# Mutating a minibinder against a DnaJ C-terminal domain protein

The target is a chaperone DnaJ C-terminal domain-containing protein from Mesangiospermae.

Target sequence: MFRSEGTTTTGTAPKKPPPVESKLPCTLEELYSGSNVKPGWKKGTKITFPDKGNEQPNQLPADLVFVIDEKPHDVYKRDGNELMINRRVTLAEALGGTTASIDTLDGRTLSVPVTDIISPGFELVVPREGMPIAKEPGNRGDLRIKFEVKFPTKLTTEQRAGLKRALGG

Starting binder sequence: GNTITESPDMDDYPLRLEMPRGMFPPGLPADELRRRYRELFRRNGINLSEEQLAVMARQYRRAQQ

Computed backbone of the complex, before any changes:
């Protein structure tokens, strides 16, 4: 059995409490461009202000730590270093070809030609248009585009006849 | 790929910032705290959003309890 550690105040150094942590919400745009934060930062990345916590008597100030947290995005989903987007196309576009116009997280407009038939389950991969890779500066993962084909609800008699002629049916 | 064999080190501190003495006195209003955090990060090349600055200001005030 030891004597109480608080028997005297002499010889007892102030203790440093654990860091005070808070989440810092970041958008995918911020994490993608790096203009507001460093490129490749992700959920769990820490920003530390040493000794900037609350001041208490006889206690060293804690570190103040902000931990990056990723906000959900209305358009993109992130999977590691990859990004995924859902795009709707008309049946005419799915069969006849189109160019998908995609606003990137850093504000560019990306024109992606789609020359294949877009059938159920078709995905298009755009190389290096995903998220920055923190351990590989200058490198990015891929963007995956998933398509949903929207069928028309009404067709004119002329349109029906044209489609039958074009598709052999 | 080897992306899973080396997990990101969550104990890394990619940014440690020194606050200038007197930059964050007690009792600052929230809008002034946001302004001072903005300046601190801008000195380090980081331009936080107003939402992020509000989070930092709110947490700093709570940490002064």
């Amino acid at each position: 059995m030891f004597r109480s550690e608080g028997t005297t105040t002499t010889g007892t150094a102030p203790k440093k409490p654990p860091p005070v942590e808070s989440k810092l919400p970041c958008t995918l745009e911020e994490l993608y461009s790096g203009s507001n934060v460093k490129p490749g930062w992700k959920k769990g990345t820490k920003i530390t202000f040493p000794d900037k916590g609350n001041e208490q008597p006889n206690q060293l100030p804690a570190d103040l730590v902000f931990v990056i947290d990723e906000k959900p995005h209305d358009v993109y989903k992130r999977d590691g270093n990859e990004l995924m987007i859902n795009r709707r196309v008309t049946l005419a576009e799915a069969l006849g070809g189109t160019t998908a116009s995609i606003d990137t997280l850093d504000g560019r407009t990306l024109s992606v030609p789609v020359t294949d038939i877009i059938s159920p389950g078709f995905e298009l991969v755009v190389p290096r248009e995903g998220m920055p890779i923190a351990k590989e500066p200058g490198n990015r993962g891929d963007l995956r585009i998933k398509f949903e084909v929207k069928f028309p609800t009404k067709l004119t008699t002329e349109q029906r006849a044209g489609l039958k002629r074009a598709l052999g049916g | 790929g080897n992306t899973i064999t080396e997990s990101p080190d969550m104990d890394d501190y990619p940014l440690r910032l020194e606050m200038p003495r007197g930059m964050f006195p007690p009792g600052l209003p929230a809008d002034e705290l946001r302004r001072r955090y903005r300046e601190l990060f801008r000195r380090n090349g980081i331009n936080l959003s107003e939402e992020q600055l509000a989070v930092m200001a709110r947490q700093y005030r709570r940490a002064q309890q």

All structures and outcomes here are predictions from a modeled interface, not measurements.

## 1. F41M

F41M, in the binder's first helix, scores above the starting design. F41 rests against target I47 and F49, whereas methionine keeps only I47. In the second helix, binder V55 gains contact with target F66, and binder Y60 with target L64, so the more flexible side chain may let that helix settle closer. This variant becomes the parent sequence.

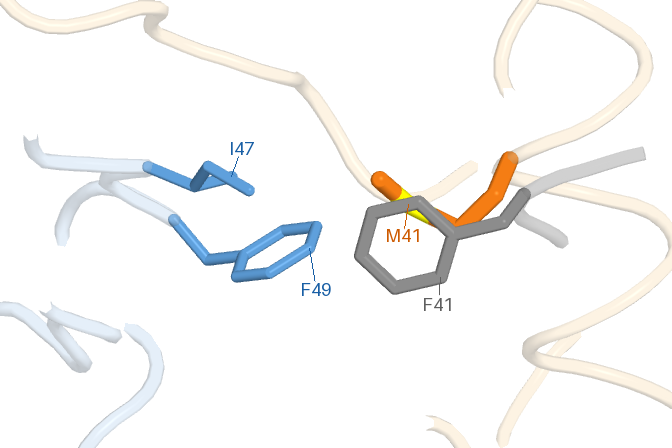
F41M near target I47 and F49, with the old side chain gray, the new one orange and target residues blue. In every panel, a dashed line is a polar contact in that particular model; the text counts only contacts that most of the models share.

## 2. L15Q

L15Q scores about level with the parent sequence and is not kept. Both residues, on the binder's second strand, touch target I47 and form backbone hydrogen bonds with target K46 and T48. Glutamine also reaches target W41, without evident benefit.

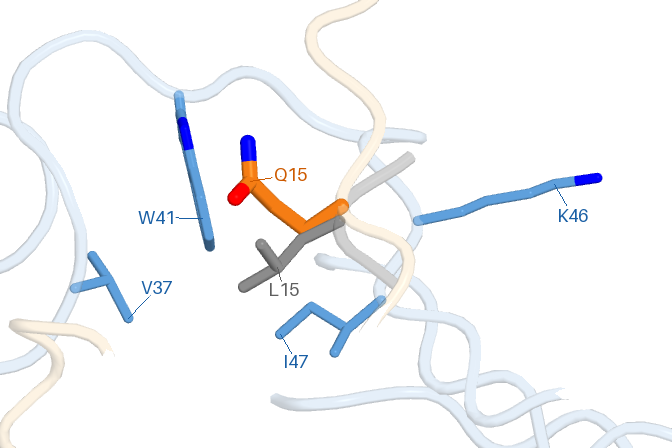
L15Q with target V37, W41, K46 and I47.

## 3. E18L

The loop mutation E18L scores far below the parent sequence and is dropped. Binder E18 only grazes target P50, and the variant cannot be placed reliably on the target, so the contacts leave the loss unexplained.

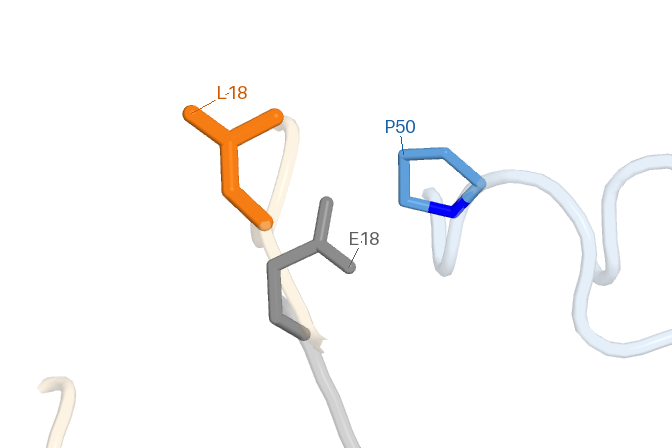
E18L beside target P50.

## 4. P14T and N47S

Together, P14T and N47S score far above the parent sequence, and both carry forward. On the second strand, T14 packs against target K46, which proline only brushed. In the loop between the helices, N47 scarcely met target S35, while S47 makes a backbone hydrogen bond with target V37.

Binder Y13, G45 and S49 also gain backbone hydrogen bonds, to target K46, K38 and N36 respectively. A better main-chain fit is a plausible cause, though this variant cannot separate the two mutations.

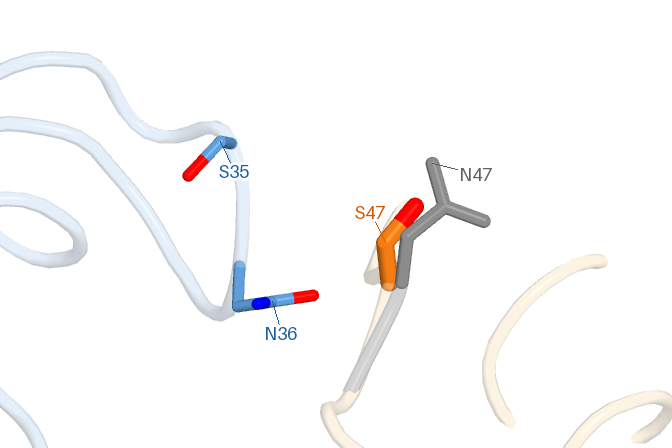
N47S near target S35 and N36.

## 5. E6D

With E6D in the first strand, the variant scores below the parent sequence, so E6 stays. Neither residue holds a steady target contact. The backbone hydrogen bonds from binder G45, S47 and S49 disappear, which may explain the decline, but their link to position 6 is unclear.

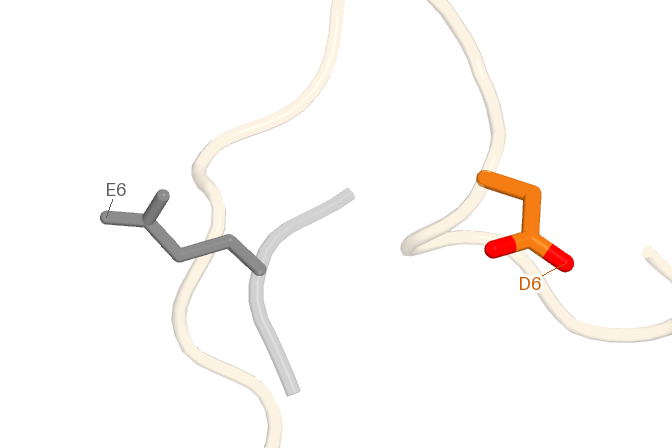
E6D, with the old binder laid onto the new pose and no target residue near enough to draw.

## 6. M19D and Q59T

M19D with Q59T scores roughly even with the parent sequence, and neither is adopted. Binder loop residue M19 lies against target F49 and K52; aspartate gives up F49 but forms a salt bridge with K52. In the second helix, T59 preserves glutamine's hydrogen bond to target S22 and contact with F66, and adds target L64. Gains and losses may cancel.

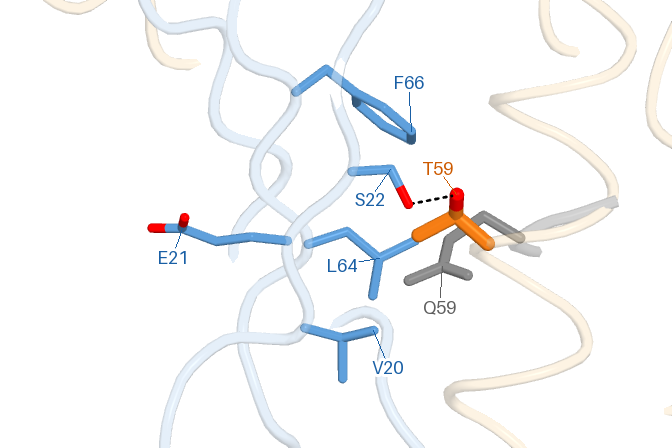
Q59T among target V20, E21, S22, L64 and F66.

## 7. L40W and E51M

The pair L40W and E51M scores far below the parent sequence and is discarded. Beforehand, binder L40 in the first helix touches target F49, while binder E51 in the second touches target P25 and forms a salt bridge with K71. The variant has no dependable pose. Crowding by tryptophan, loss of the charge pair, or both could be responsible.

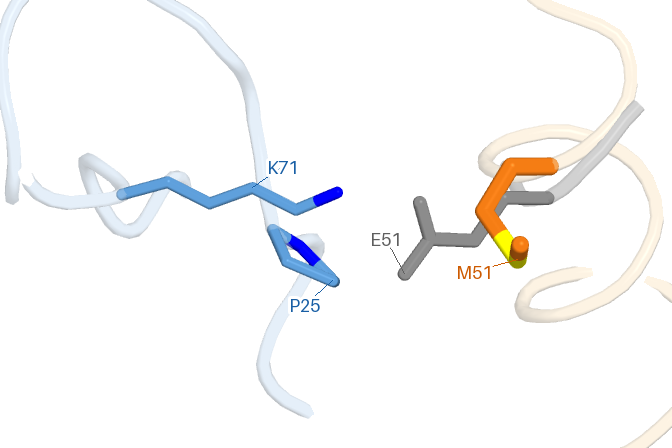
E51M near target P25 and K71.

## 8. Q59V

Q59V scores below the parent sequence and is set aside. Valine contacts target L64 and F66 but cannot replace glutamine's hydrogen bond to target S22. The similarly sized threonine keeps that bond in variant 6, suggesting that a polar group matters here, although M19D complicates the comparison.

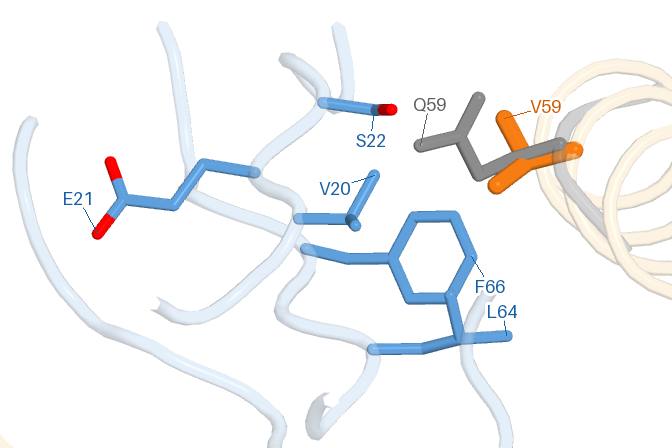
Q59V with target V20, E21, S22, L64 and F66.

## 9. S47E

S47E scores below the parent sequence, which retains serine. The residue's backbone hydrogen bonding shifts from target V37 to N36, and binder G45 and I46 lose their contacts with target K38. Small serine seems to suit this loop's alignment better than a longer, charged side chain.

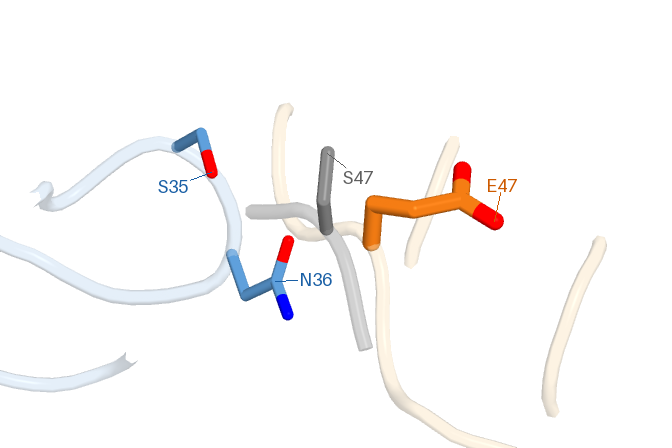
S47E beside target S35 and N36.

## 10. M19W

The M19W variant scores far below the parent sequence and goes no further. Tryptophan touches target F49 and K52 as methionine does, yet binder T14 loses its packing and binder G45 and S49 lose backbone hydrogen bonds. The bulky ring may shift the binder enough to disturb other parts of the interface.

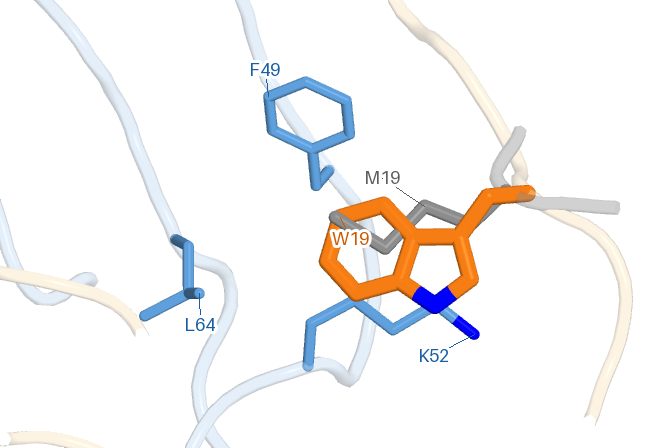
M19W with target F49, K52 and L64.

## 11. Y13I

Y13I, on the second strand, scores above the parent sequence and is carried forward. Isoleucine keeps the packing against target T45 and the backbone hydrogen bond with K46, while tyrosine's contact with target W41 goes. The contacts do not explain the gain; the preference of beta-branched residues for strands might.

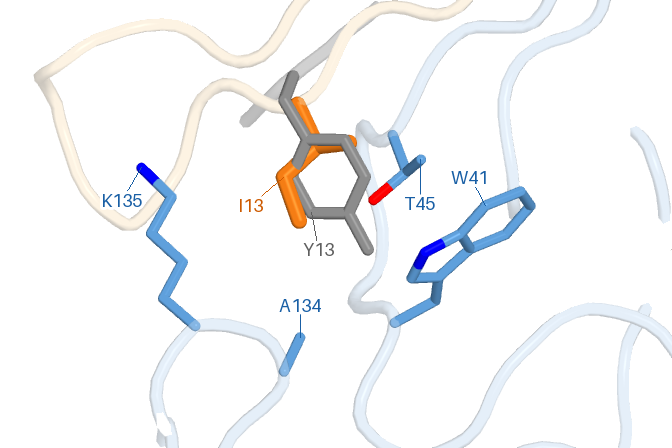
Y13I near target W41, T45, A134 and K135.

## 12. D12G and T14P

Combining D12G and T14P scores on a par with the parent sequence, which stays unchanged. Binder loop position 12 goes from no steady contact to skimming target T45, and position 14 remains marginal. Binder D11 loses its salt bridge with target K42, and binder I13 its contacts with target T45 and K46, at no apparent net cost.

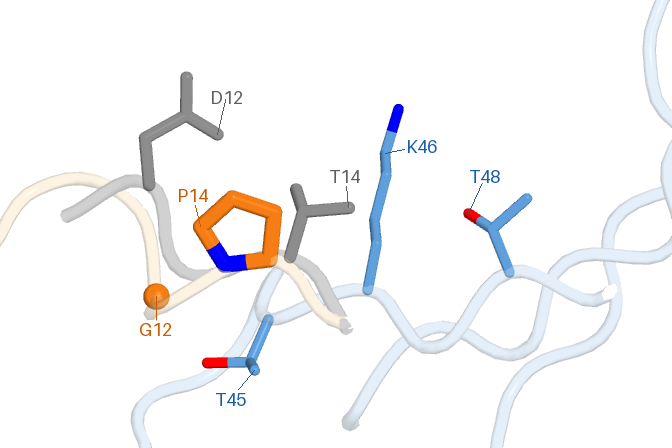
T14P and D12G with target T45, K46 and T48.

## 13. M10G

M10G scores about the same as the parent sequence and is not retained. A glancing contact between this loop methionine and target K135 gives way to a backbone hydrogen bond to the same lysine. The side chain appears dispensable.

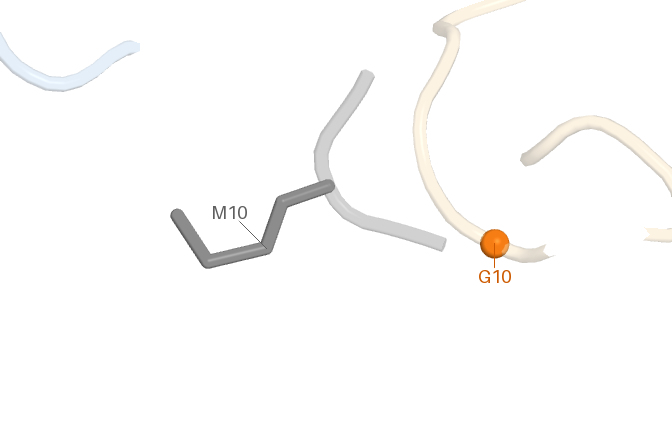
M10G, with the old binder overlaid on the new pose and no target residue within drawing range.

## 14. T14P

Alone, T14P scores about level with the parent sequence, so threonine remains. Proline packs against target K46, which threonine now only grazes, while binder D11 and I13 lose the same contacts as in variant 12. This neutral reversal points to N47S as the main contributor in variant 4, although the neighboring Y13I has been added since.

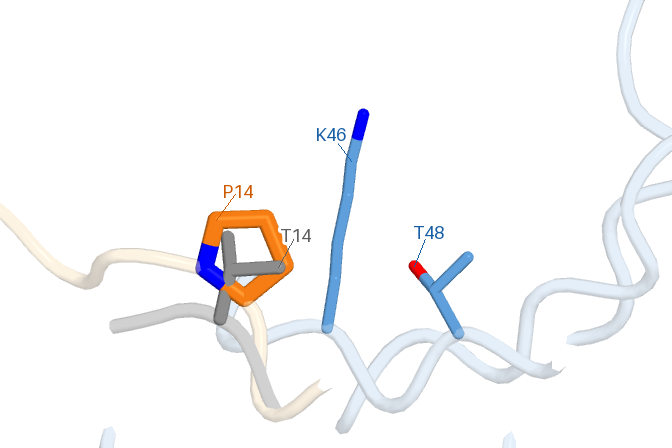
T14P beside target K46 and T48.

## 15. Q52K

In the second helix, Q52K scores far below the parent sequence and is rejected. Glutamine touches target L24 and hydrogen-bonds to target E30 and the P25 backbone. Lysine keeps these partners, forms a salt bridge with E30 and reaches target C26. However, binder G45, I46 and L48 lose contacts with target K38, V37 and N36, so the longer, charged side chain may unseat that loop.

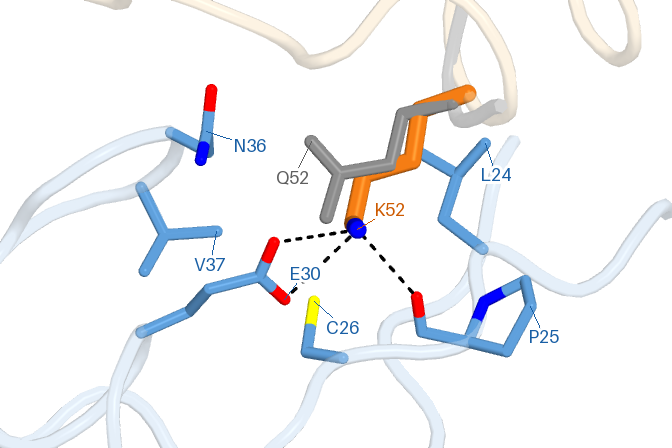
Q52K among target L24, P25, C26, E30, N36 and V37.

## 16. L15K and E51L

L15K plus E51L scores far below the parent sequence, and neither is kept. Binder L15 had backbone bonds with target K46 and T48, and binder E51 its salt bridge with target K71; no trustworthy pose emerges for their replacements. Variant 7 also removes E51, making the lost charge a suspect, but neither variant isolates it.

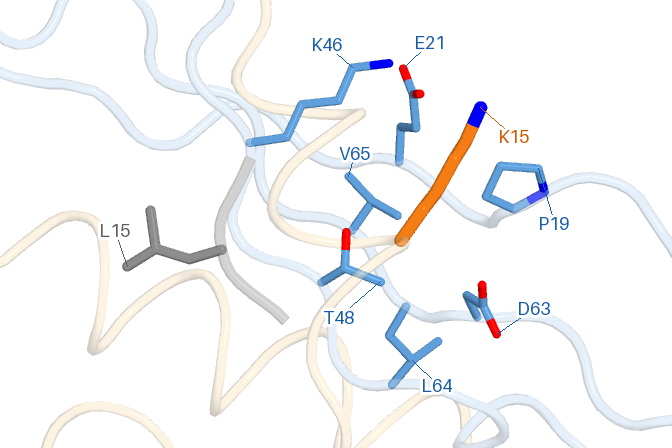
L15K, laid onto the earlier design's pose, with target P19, E21, K46, T48, D63, L64 and V65.

## 17. E6F and M19F

With E6F and M19F, the variant scores far below the parent sequence and is dropped. Binder position 6 loses a faint contact with target K135, while F19 keeps methionine's partners, target F49 and K52. Despite new contacts elsewhere, hydrogen bonds vanish from binder G45 to target K38 and from binder Q59 to target V20 and V65. The resemblance to M19W suggests that rings fit poorly at 19, though E6F may contribute.

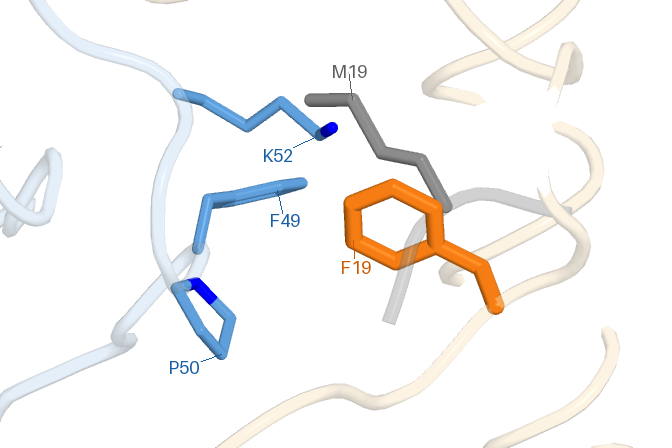
M19F near target F49, P50 and K52.

## What this target wants

The best design is variant 11, which carries Y13I, P14T, F41M and N47S. It scores far above the starting design, and its interface is predicted with confidence.

Final binder sequence: GNTITESPDMDDITLRLEMPRGMFPPGLPADELRRRYRELMRRNGISLSEEQLAVMARQYRRAQQ

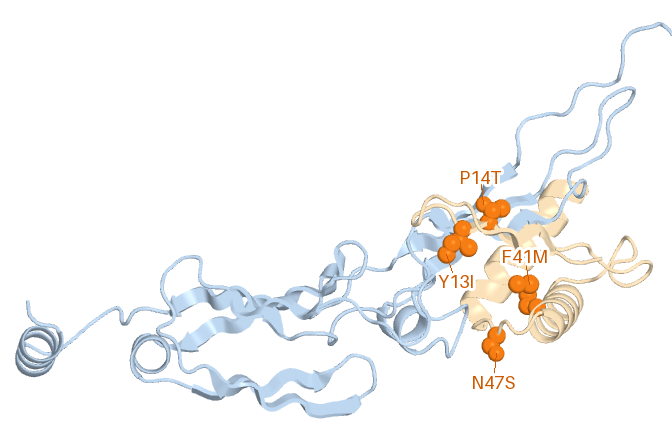
The final complex, with the target pale blue, the binder pale orange and side chains that differ from the start as orange spheres.

The predictions favor backbone pairing in two places: binder strand residues 13–17 along target K46 and T48, and binder loop residues 45–48 along target N36 to K38. Isoleucine is preferred to tyrosine at binder position 13, and small serine does best at 47. The loop looks especially sensitive, since every lower-scoring variant with a reliable pose loses the bond from binder G45 to target K38.

Binder L17, M19, Y37, L40 and M41 cover the hydrophobic target residues I47 and F49, with flexible methionine favored over the aromatic residues tried at 19 and 41. Binder V55, M56 and Y60 cover target L24, L64 and F66. Beside this packing, the models favor neutral glutamine at binder position 52, a hydrogen-bonding side chain at 59 and, less certainly, an acid at 51 facing target K71.

The binder mutations to avoid on these predictions are E18L, M19W and Q52K, followed by S47E, Q59V and E6D. The pairs that remove E51, and M19F with E6F, also fare poorly. An added local contact is not enough to raise predicted binding, particularly when backbone bonds are lost elsewhere.